An exposed β-strand edge poses two chemical problems at once: its backbone needs hydrogen-bond partners in the right register, and the greasy and charged side chains around it need suitable neighbors. The target here was LptA, a lipopolysaccharide export protein from an unclassified gammaproteobacterium, and the binder was a 66-residue miniprotein. All structures and binding effects below were inferred by computation, and none was observed experimentally.

Target sequence: MQPALALTTDSAQDIEIVANTSEIDDRKNITIFTGQVIVTQGSIHITGDKMTVYYNDQNDIDTLVMEGNPATYRQLPDASAVHDEARARRMEYQKTKNLIILIEQAQVKQASGSLSGQRIEYDTALSRVRATSAPAGKEAEPKEGERVKIVIPAPPH

Starting binder: SNEKLLDEVKKMMAEFLYEAGGSSDLLEKAEIKYDKKNKKFIIYLYGEVESPMSFEEFRKKLAELL

Predicted structure:
Amino acid sequence: MQPALALTTDSAQDIEIVANTSEIDDRKNITIFTGQVIVTQGSIHITGDKMTVYYNDQNDIDTLVMEGNPATYRQLPDASAVHDEARARRMEYQKTKNLIILIEQAQVKQASGSLSGQRIEYDTALSRVRATSAPAGKEAEPKEGERVKIVIPAPPH
Amino acid sequence: SNEKLLDEVKKMMAEFLYEAGGSSDLLEKAEIKYDKKNKKFIIYLYGEVESPMSFEEFRKKLAELL
């Protein structure tokens, strides 16, 4: 499967993190990167204003939280001219739960379609995607970004 | 025709998302549009939906319908 091979290639690359400042708090088992945070690993490129890395008692990464206005993610799949992209005000990777969570103004774009909502959860173990709207307002016309939006290119005839 | 295509997409969305854990009430109130200029289906809804398949797999099912 091509996406699995592309992910394996990226995951084998070094992870580089650049930020204006960093702070390690061993007592809380966290590291905080602040200011123009950029994470790269192969084709993976993640940006935000602040990233917090939470470690478990075994000093393994438990949760990564990226925050920004927006925080962004992009990846160029193997042999593709089109990026897989995501953005949200907050992105969480909860490793022990096999969850990637996009929170507030969440959007995922791929060549085959896009999804947006208030919250998008991707269960990496079950390959399930869940999207949630903001609550409906009282106004007759929905606000932009309030609803879940799914965009799918029409198949060619 | 665009009308026939939209009706078939609505039928598939209701069956698919309902089976995948979505609510049929949400899909009944969903707004479905076809952007003819950009050749895209656009679906808006309130609430929560879940899909056990990728966009590519869903797109393949649309192709079988069309």
């Amino acid at each position: 499967m091509q996406p699995a091979l592309a992910l394996t290639t990226d995951s084998a690359q070094d992870i580089e993190i650049v930020a204006n400042t960093s702070e390690i708090d061993d007592r809380k088992n966290i590291t905080i990167f602040t200011g123009q945070v950029i994470v790269t690993q192969g084709s993976i490129h993640i940006t935000g204003d602040k990233m917090t890395v939470y470690y478990n008692d075994q000093n393994d990464i438990d949760t990564l939280v990226m925050e920004g206005n927006p925080a962004t993610y992009r990846q160029l799949p193997d042999a593709s001219a089109v990026h897989d992209e995501a953005r949200a005000r907050r992105m969480e990777y909860q490793k022990t739960k096999n969850l990637i969570i996009l929170i507030e103004q969440a959007q995922v774009k791929q060549a085959s379609g896009s999804l947006s909502g208030q919250r998008i959860e991707y269960d990496t173990a079950l390959s399930r995607v869940r999207a949630t709207s903001a609550p409906a307002g009282k106004e007759a016309e929905p606000k932009e970004g309030e609803r879940v939006k799914i965009v799918i290119p029409a198949p060619p005839h | 025709s665009n009308e026939k295509l939209l009706d078939e997409v609505k039928k598939m969305m209701a069956e698919f998302l309902y089976e995948a854990g979505g609510s049929s009430d949400l899909l009944e109130k969903a707004e479905i549009k076809y952007d003819k200029k950009n050749k895209k289906f656009i679906i808006y809804l309130y609430g929560e939906v879940e899909s056990p398949m990728s966009f590519e797999e869903f797109r393949k099912k649309l192709a079988e319908l069309l």

Residues numbered above 100 belong to the target, and those up to 66 to the binder. In the starting model, the binder's second strand paired with the target's backbone from Val148 to Ala154, while its third strand and the preceding loop paired with Val129 to Ser133. Its third helix lay over Ile152 and Pro155. Each step applied an edit to the reference, meaning the leading design at that point, and was judged against it.

## Step 1: E48I

E48I, in the third strand, was predicted to be neutral. Glu48 had rested against the target's Arg130 and formed a salt bridge with it. Isoleucine gave up the charge pair but kept the packing and reached Thr132, which may have compensated. The starting design remained the reference.

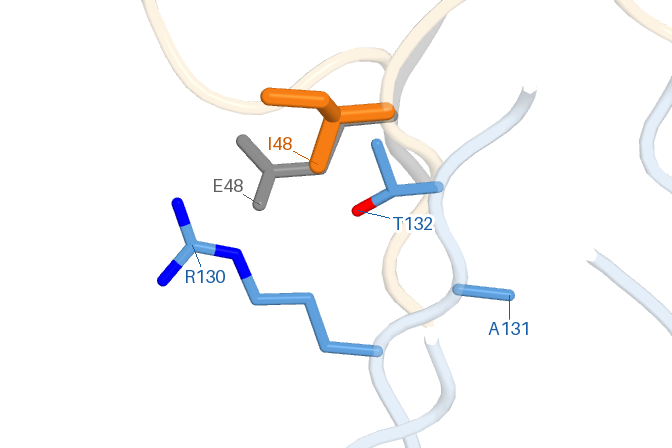
E48I beside Arg130, Ala131 and Thr132, with the old side chain in gray, the new one in orange and target residues in blue. Each close-up shows one of several predicted models, with close polar atoms joined by dashes; the description keeps to bonds found in a majority of the models.

## Step 2: S51M

With S51M, further along that strand, the modelled interface improved. Ser51 had offered only a backbone hydrogen bond to Val129. Methionine kept it and extended to the target's Leu115 and Ile150, while the binder's Met53 settled against Tyr122 and Val129 and paired with the backbone of Ser127. A nonpolar side chain probably suited these greasy surroundings better than a hydroxyl. The edit was carried forward.

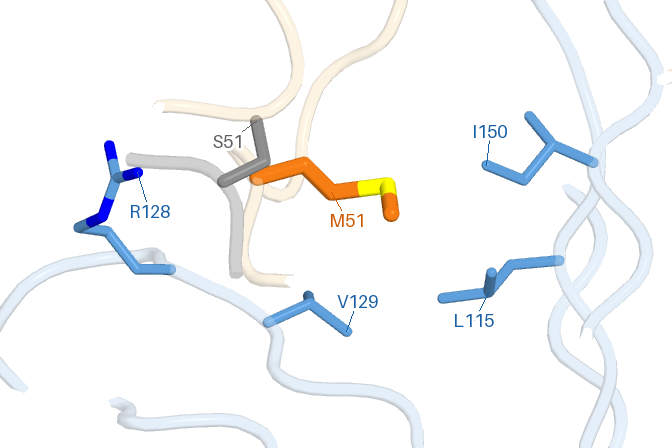
S51M with the target's Leu115, Arg128, Val129 and Ile150.

## Step 3: K40L

K40L, in the second strand, performed on a par with the reference in silico and was not kept. Leucine preserved lysine's contact with Val151 and added Pro153. Elsewhere, Phe55 reached Gln110 and Arg59 hydrogen-bonded to the Ala154 backbone, but Met53 lost its new contacts, so gains and losses may have cancelled.

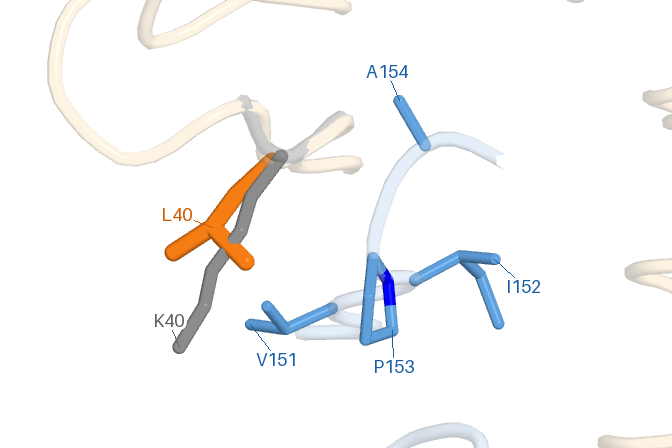
K40L near the target's Val151 and Pro153.

## Step 4: E56K

The charge reversal E56K, in the third helix, was computed to make no real difference. Both side chains only grazed the target's Ser112, suggesting little charge preference here. Met53 slipped off Val129 without evident cost, and Glu56 stayed.

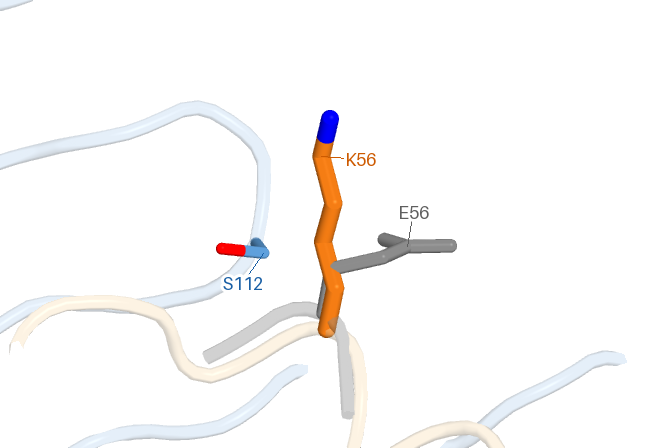
E56K next to the target's Ser112.

## Step 5: K40G

Removing the side chain through K40G was predicted to be neutral. The Val151 contact disappeared, as did the backbone bond from Lys39 to Ala154 and the packing of Phe41 on Ala154 and Leu62 on Pro155. In exchange, Met51 gained Val129 and Arg59 gained Pro155. Lysine appeared dispensable, but glycine offered no advantage and was not adopted.

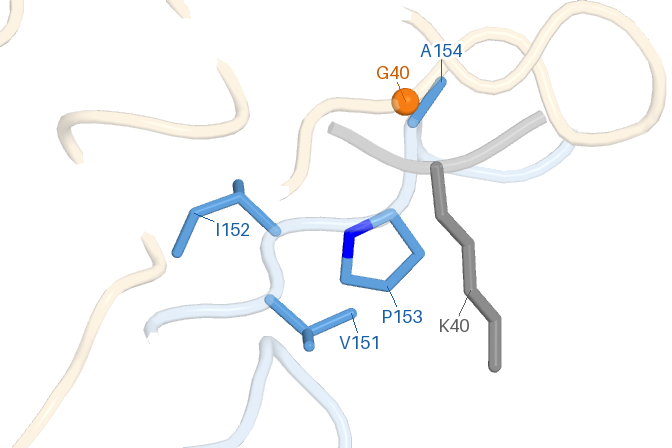
K40G alongside target residues Val151 to Ala154.

## Step 6: F55A

F55A, in the loop before the third helix, underperformed in silico and was rejected. The aromatic ring had covered the target's Ser112, Gly113, Ser114, Ile150 and Ile152, whereas alanine merely brushed Ser112. Met51 also lost Ile150, and Glu50 and Met53 lost some packing. The ring probably filled a space between two target segments that a methyl group could not.

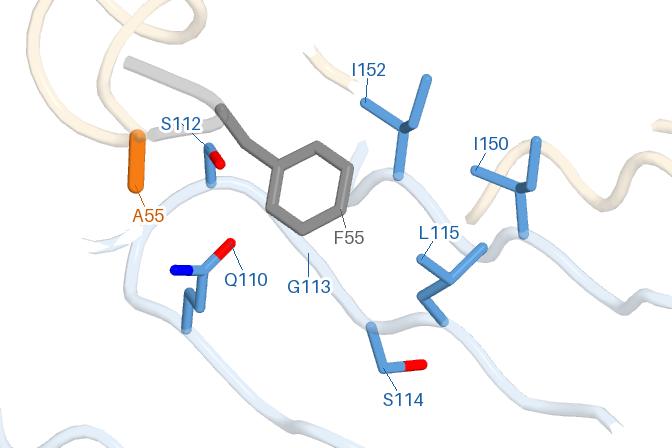
F55A with the target's Ser112 to Leu115, Ile150 and Ile152.

## Step 7: M51P

M51P left the modelled interface about as good as before. Proline, which has no amide hydrogen, lost the backbone bond to Val129 and packed against that residue instead. Contacts with Leu115 and Ile150 went, along with those of Met53, while Arg59 engaged Pro153 and Ala154. Such tolerance suggested that nonpolar character mattered more here than methionine's particular reach. Met51 was retained.

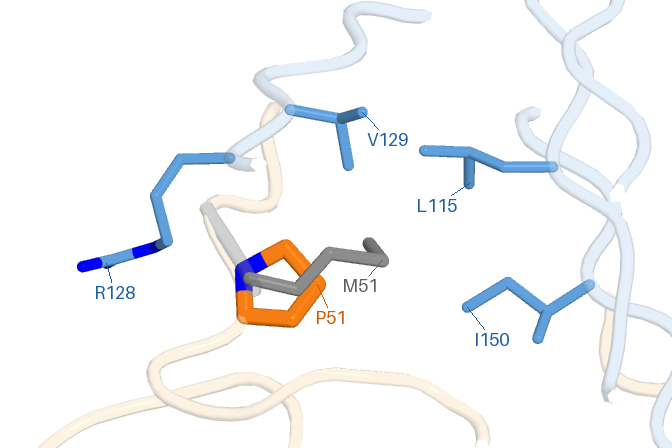
M51P among the target's Leu115, Val129 and Ile150.

## Step 8: K39D

K39D, at the start of the second strand, was computed to be neither favorable nor unfavorable. This position bonded to Ala154 through its backbone, which aspartate could do equally well. Small packing shifts at Glu50, Met51, Met53 and Phe55 had no net effect, and the reference stood.

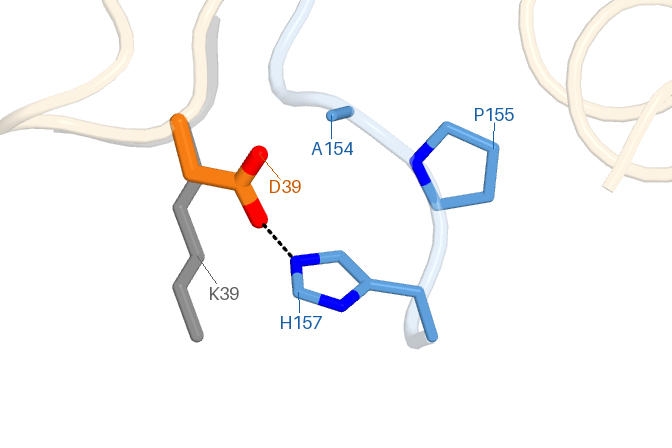
K39D near the target's Ala154, Pro155 and His157.

## Step 9: F58M

In the third helix, F58M was predicted to be neutral. Methionine took over phenylalanine's contact with the target's Ile152, and Phe55 additionally touched Gln110. A flexible hydrophobic chain apparently served as well as a ring. The edit was not carried forward.

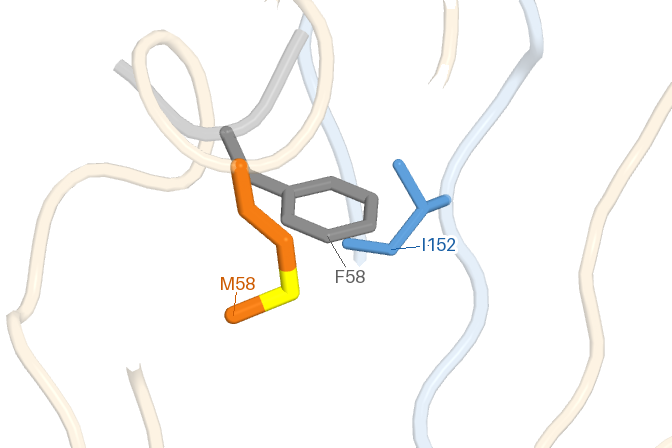
F58M against the target's Ile152.

## Step 10: G47D

G47D, in the loop between the second and third strands, matched the reference in silico without replacing it. Aspartate preserved glycine's backbone hydrogen bonds to Ser133. Neighboring Tyr46 let go of Ala136 and Glu146, while Glu48, Met51 and Arg59 picked up contacts. The loop seemed able to accommodate a small polar side chain.

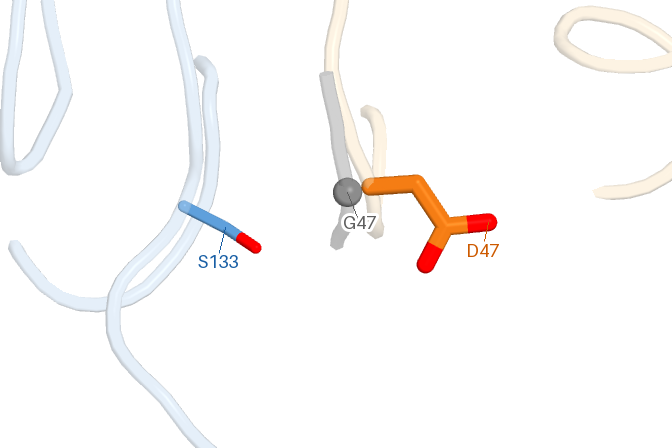
G47D beside the target's Ser133.

## Step 11: G47F

G47F was predicted to be strongly deleterious and was discarded. The model no longer placed the binder reliably, so no new contacts could be interpreted. Since glycine and aspartate both bonded to Ser133, the bulky ring may have crowded this loop or disfavored its backbone conformation.

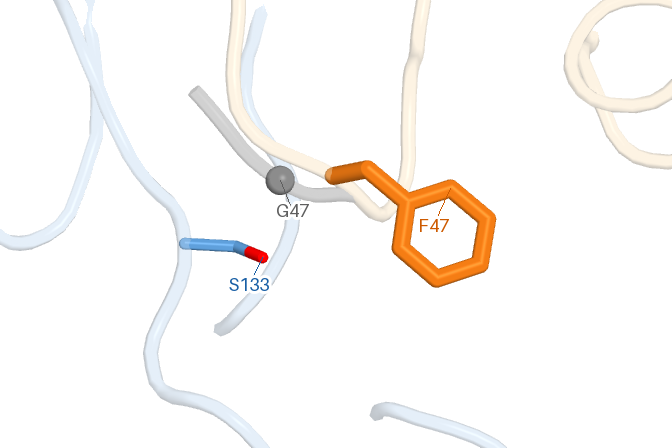
G47F with the target's Ser133.

## Step 12: K33E

K33E, in the first strand, outperformed the reference in silico and was kept alongside S51M. Neither lysine nor glutamate made lasting contact with the target. Met51 gained Val129, Arg59 gained Pro153 and Phe55 lost Ser114, but these remote shifts did not explain the result. An effect on the binder's own fold or overall charge was possible.

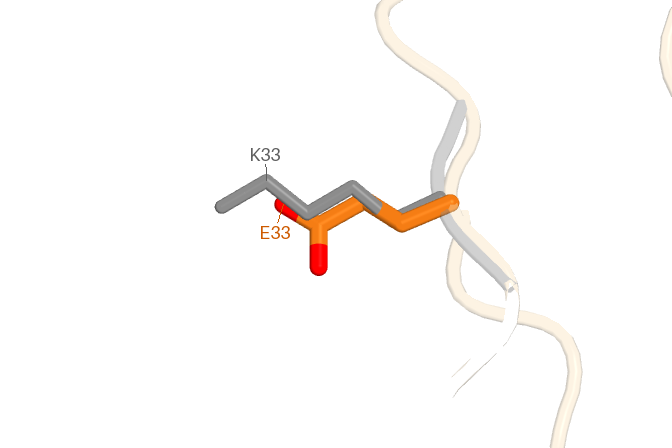
K33E, with no target residue close enough to be drawn.

## Step 13: M13I

The modelled interface deteriorated with M13I, in the first helix. Met13 had reached the target's Ile150, and the shorter, β-branched isoleucine did not. Met53 also disengaged from Tyr122, Ser127 and Val129, although Phe55 gained Ser114 and Leu115. Reach appeared to matter as well as hydrophobicity, and methionine stayed.

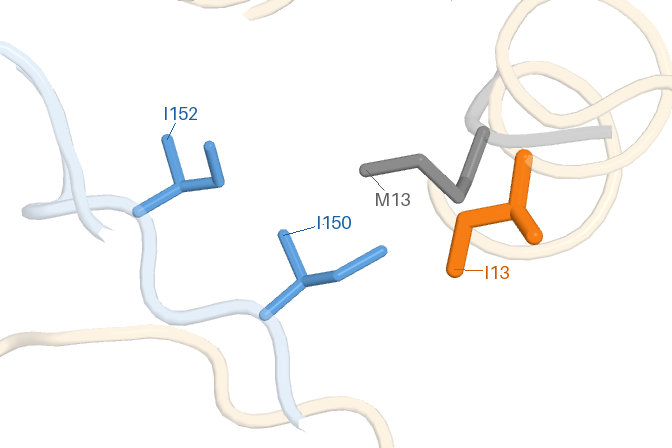
M13I near the target's Ile150 and Ile152.

## Step 14: P52D

P52D, in the third strand, was computed to be unfavorable and was dropped. Proline had only skimmed Ser127, Arg128 and Val129, and aspartate lay near Arg128 without forming a salt bridge. Met53 lost Tyr122 and Ser127, and Met13 lost Ile150, while Phe55 and Glu56 made new contacts around Ser112 to Leu115. Proline's value may have lain in shaping the backbone.

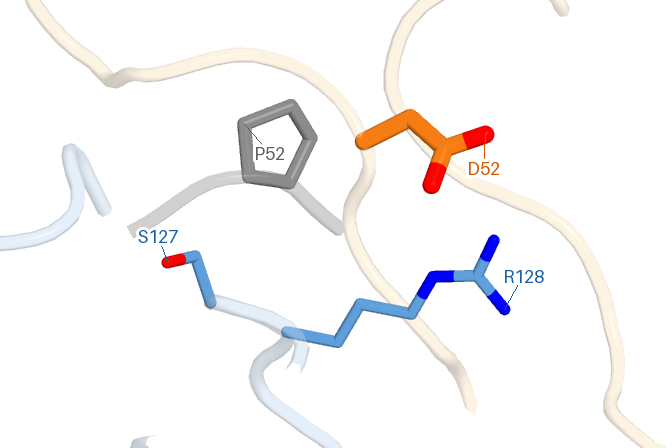
P52D beside the target's Ser127 and Arg128.

## Step 15: L45E

L45E, in the second strand, underperformed by a wide margin in silico. The backbone bond to the target's Val148 survived, but leucine's packing against that valine did not, and Tyr46 came away from Ala136 and Glu146. A carboxylate in this nonpolar setting would probably shed water without finding a partner. Leu45 was retained.

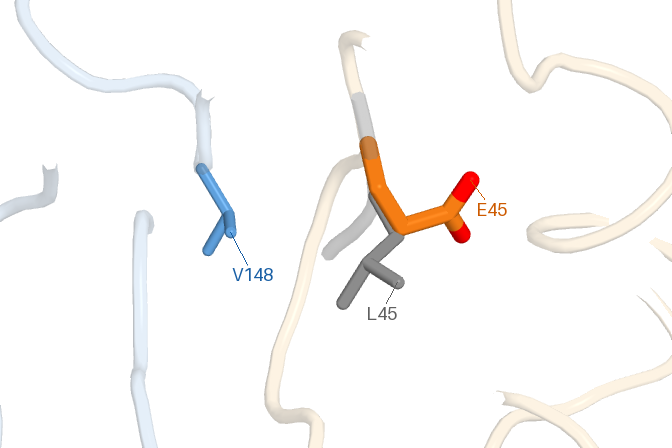
L45E next to the target's Val148.

## Step 16: R59E

R59E, in the third helix, was predicted to be deleterious. Arginine had lain against Ser112, Ile152 and Pro153 and hydrogen-bonded to the Pro153 backbone. Glutamate, which cannot donate such a bond, made only glancing contact with Ser112 and Pro155. Phe55 also lost its backbone bond to Ser112, and Glu56 its packing there. The reference was unchanged.

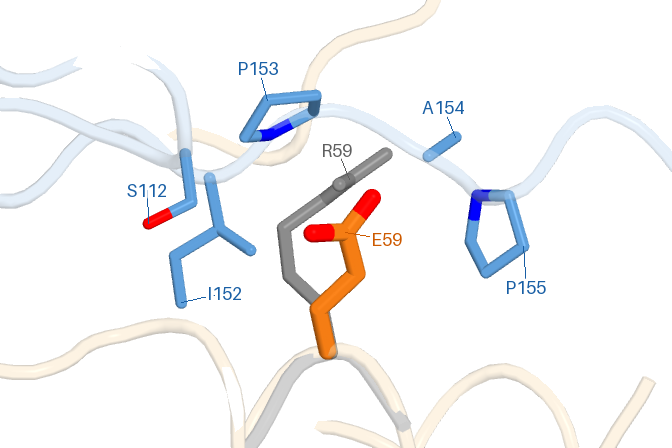
R59E with the target's Ser112, Ile152, Pro153 and Pro155.

## Step 17: K40A

The modelled interface improved with K40A, which joined S51M and K33E in the reference. Alanine traded lysine's packing on Val151 for light contact along Val151 to Ala154, and Met13 gained Ile152. A methyl group may have allowed a close fit without glycine's flexibility. The contacts did not establish this, however, and the neutral leucine and glycine variants had been tested before K33E was present.

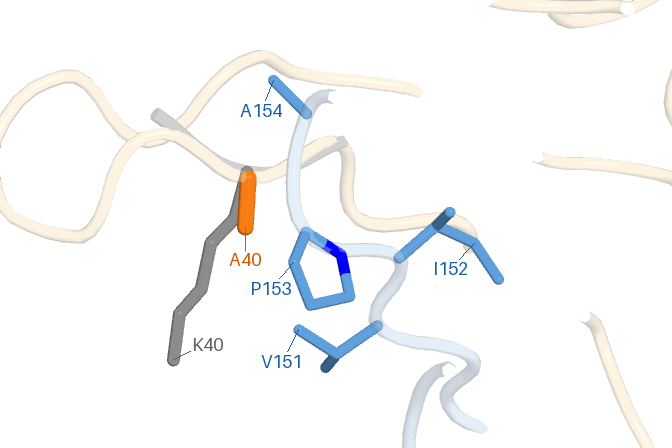
K40A alongside target residues Val151 to Ala154.

## Step 18: R59N

R59N was computed to be neutral and was not adopted. Asparagine gave up arginine's packing on Ser112 and Ile152 and its bonds to the Pro153 and Ala154 backbone, but formed a hydrogen bond to the backbone of Ser112. A hydrogen-bond donor, even an uncharged one, seemed sufficient.

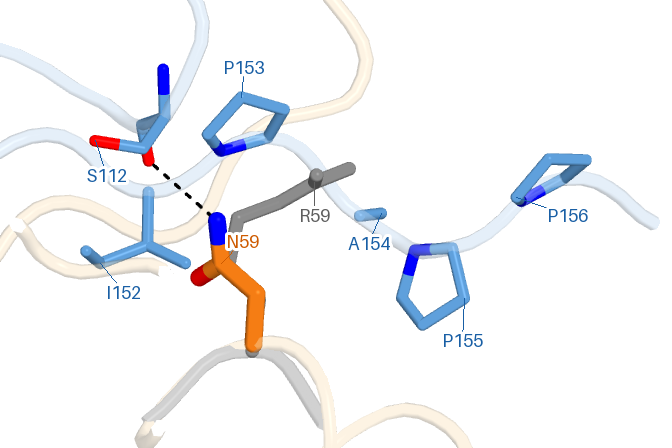
R59N among the target's Ser112, Ile152, Pro153 and Ala154.

## Step 19: R59L

With R59L, the modelled interface deteriorated sharply, and the edit was rejected. Leucine nestled against Ser112, Gly113 and Ile152 but could not hydrogen-bond through its side chain. Val49 and Phe55 gained contacts, yet Met13 lost Ile150 and Ile152, and Leu45 lost its packing on Val148. Together with the glutamate and asparagine results, this suggested that a polar link to the target's backbone mattered more here than added grease.

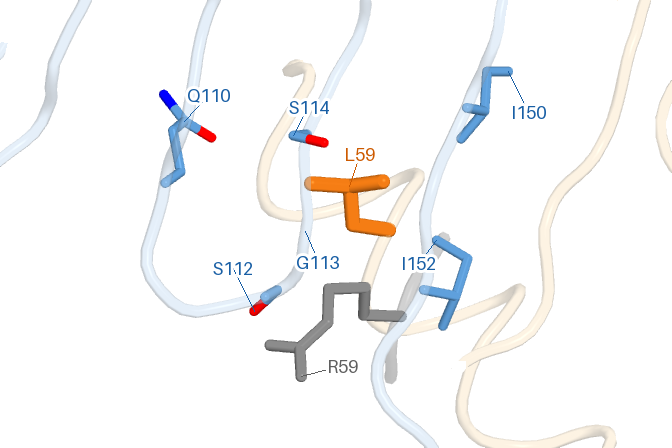
R59L near the target's Ser112, Gly113 and Ile152, with the old binder superimposed on the new pose.

## The resulting design

The best design overall carried K33E/K40A/S51M. It far outperformed the starting binder in silico, and its interface was predicted with confidence.

Final binder: SNEKLLDEVKKMMAEFLYEAGGSSDLLEKAEIEYDKKNKAFIIYLYGEVEMPMSFEEFRKKLAELL

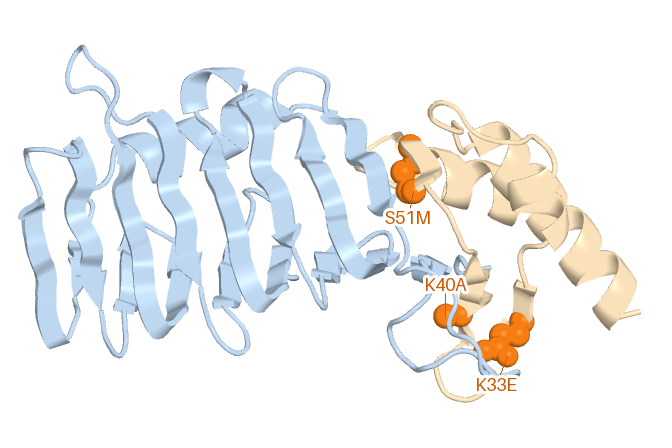
The final complex, with the target in pale blue, the binder in pale orange and the side chains changed by K33E/K40A/S51M as orange spheres.

## What the target wants

The predictions favored a binder that paired with both target strands: positions 39, 41, 43 and 45 along Ala154 to Val148, and positions 47, 49, 51 and 53 along Ser133 to Ser127. Around this backbone framework, they favored hydrophobic cover for Val148, Ile150 and Ile152. That meant leucine at 45, a long methionine at 13, a large ring at 55, and phenylalanine or methionine at 58. Position 51 preferred a nonpolar residue to serine.

The modelled interface also did best with a hydrogen-bond donor at 59, either arginine or asparagine, with glycine or aspartate at 47, and with proline at 52. Alanine at 40 and glutamate at 33 were favored for less certain reasons. Charge was negotiable at 39, 48 and 56, while the salt bridges from Glu31 and Glu50 to the target's arginines went untested.

The computed results argued most strongly against a bulky ring at 47, a carboxylate at 45 and leucine at 59. They also disfavored shortening the side chains at 13 or 55 and placing acids at 52 or 59.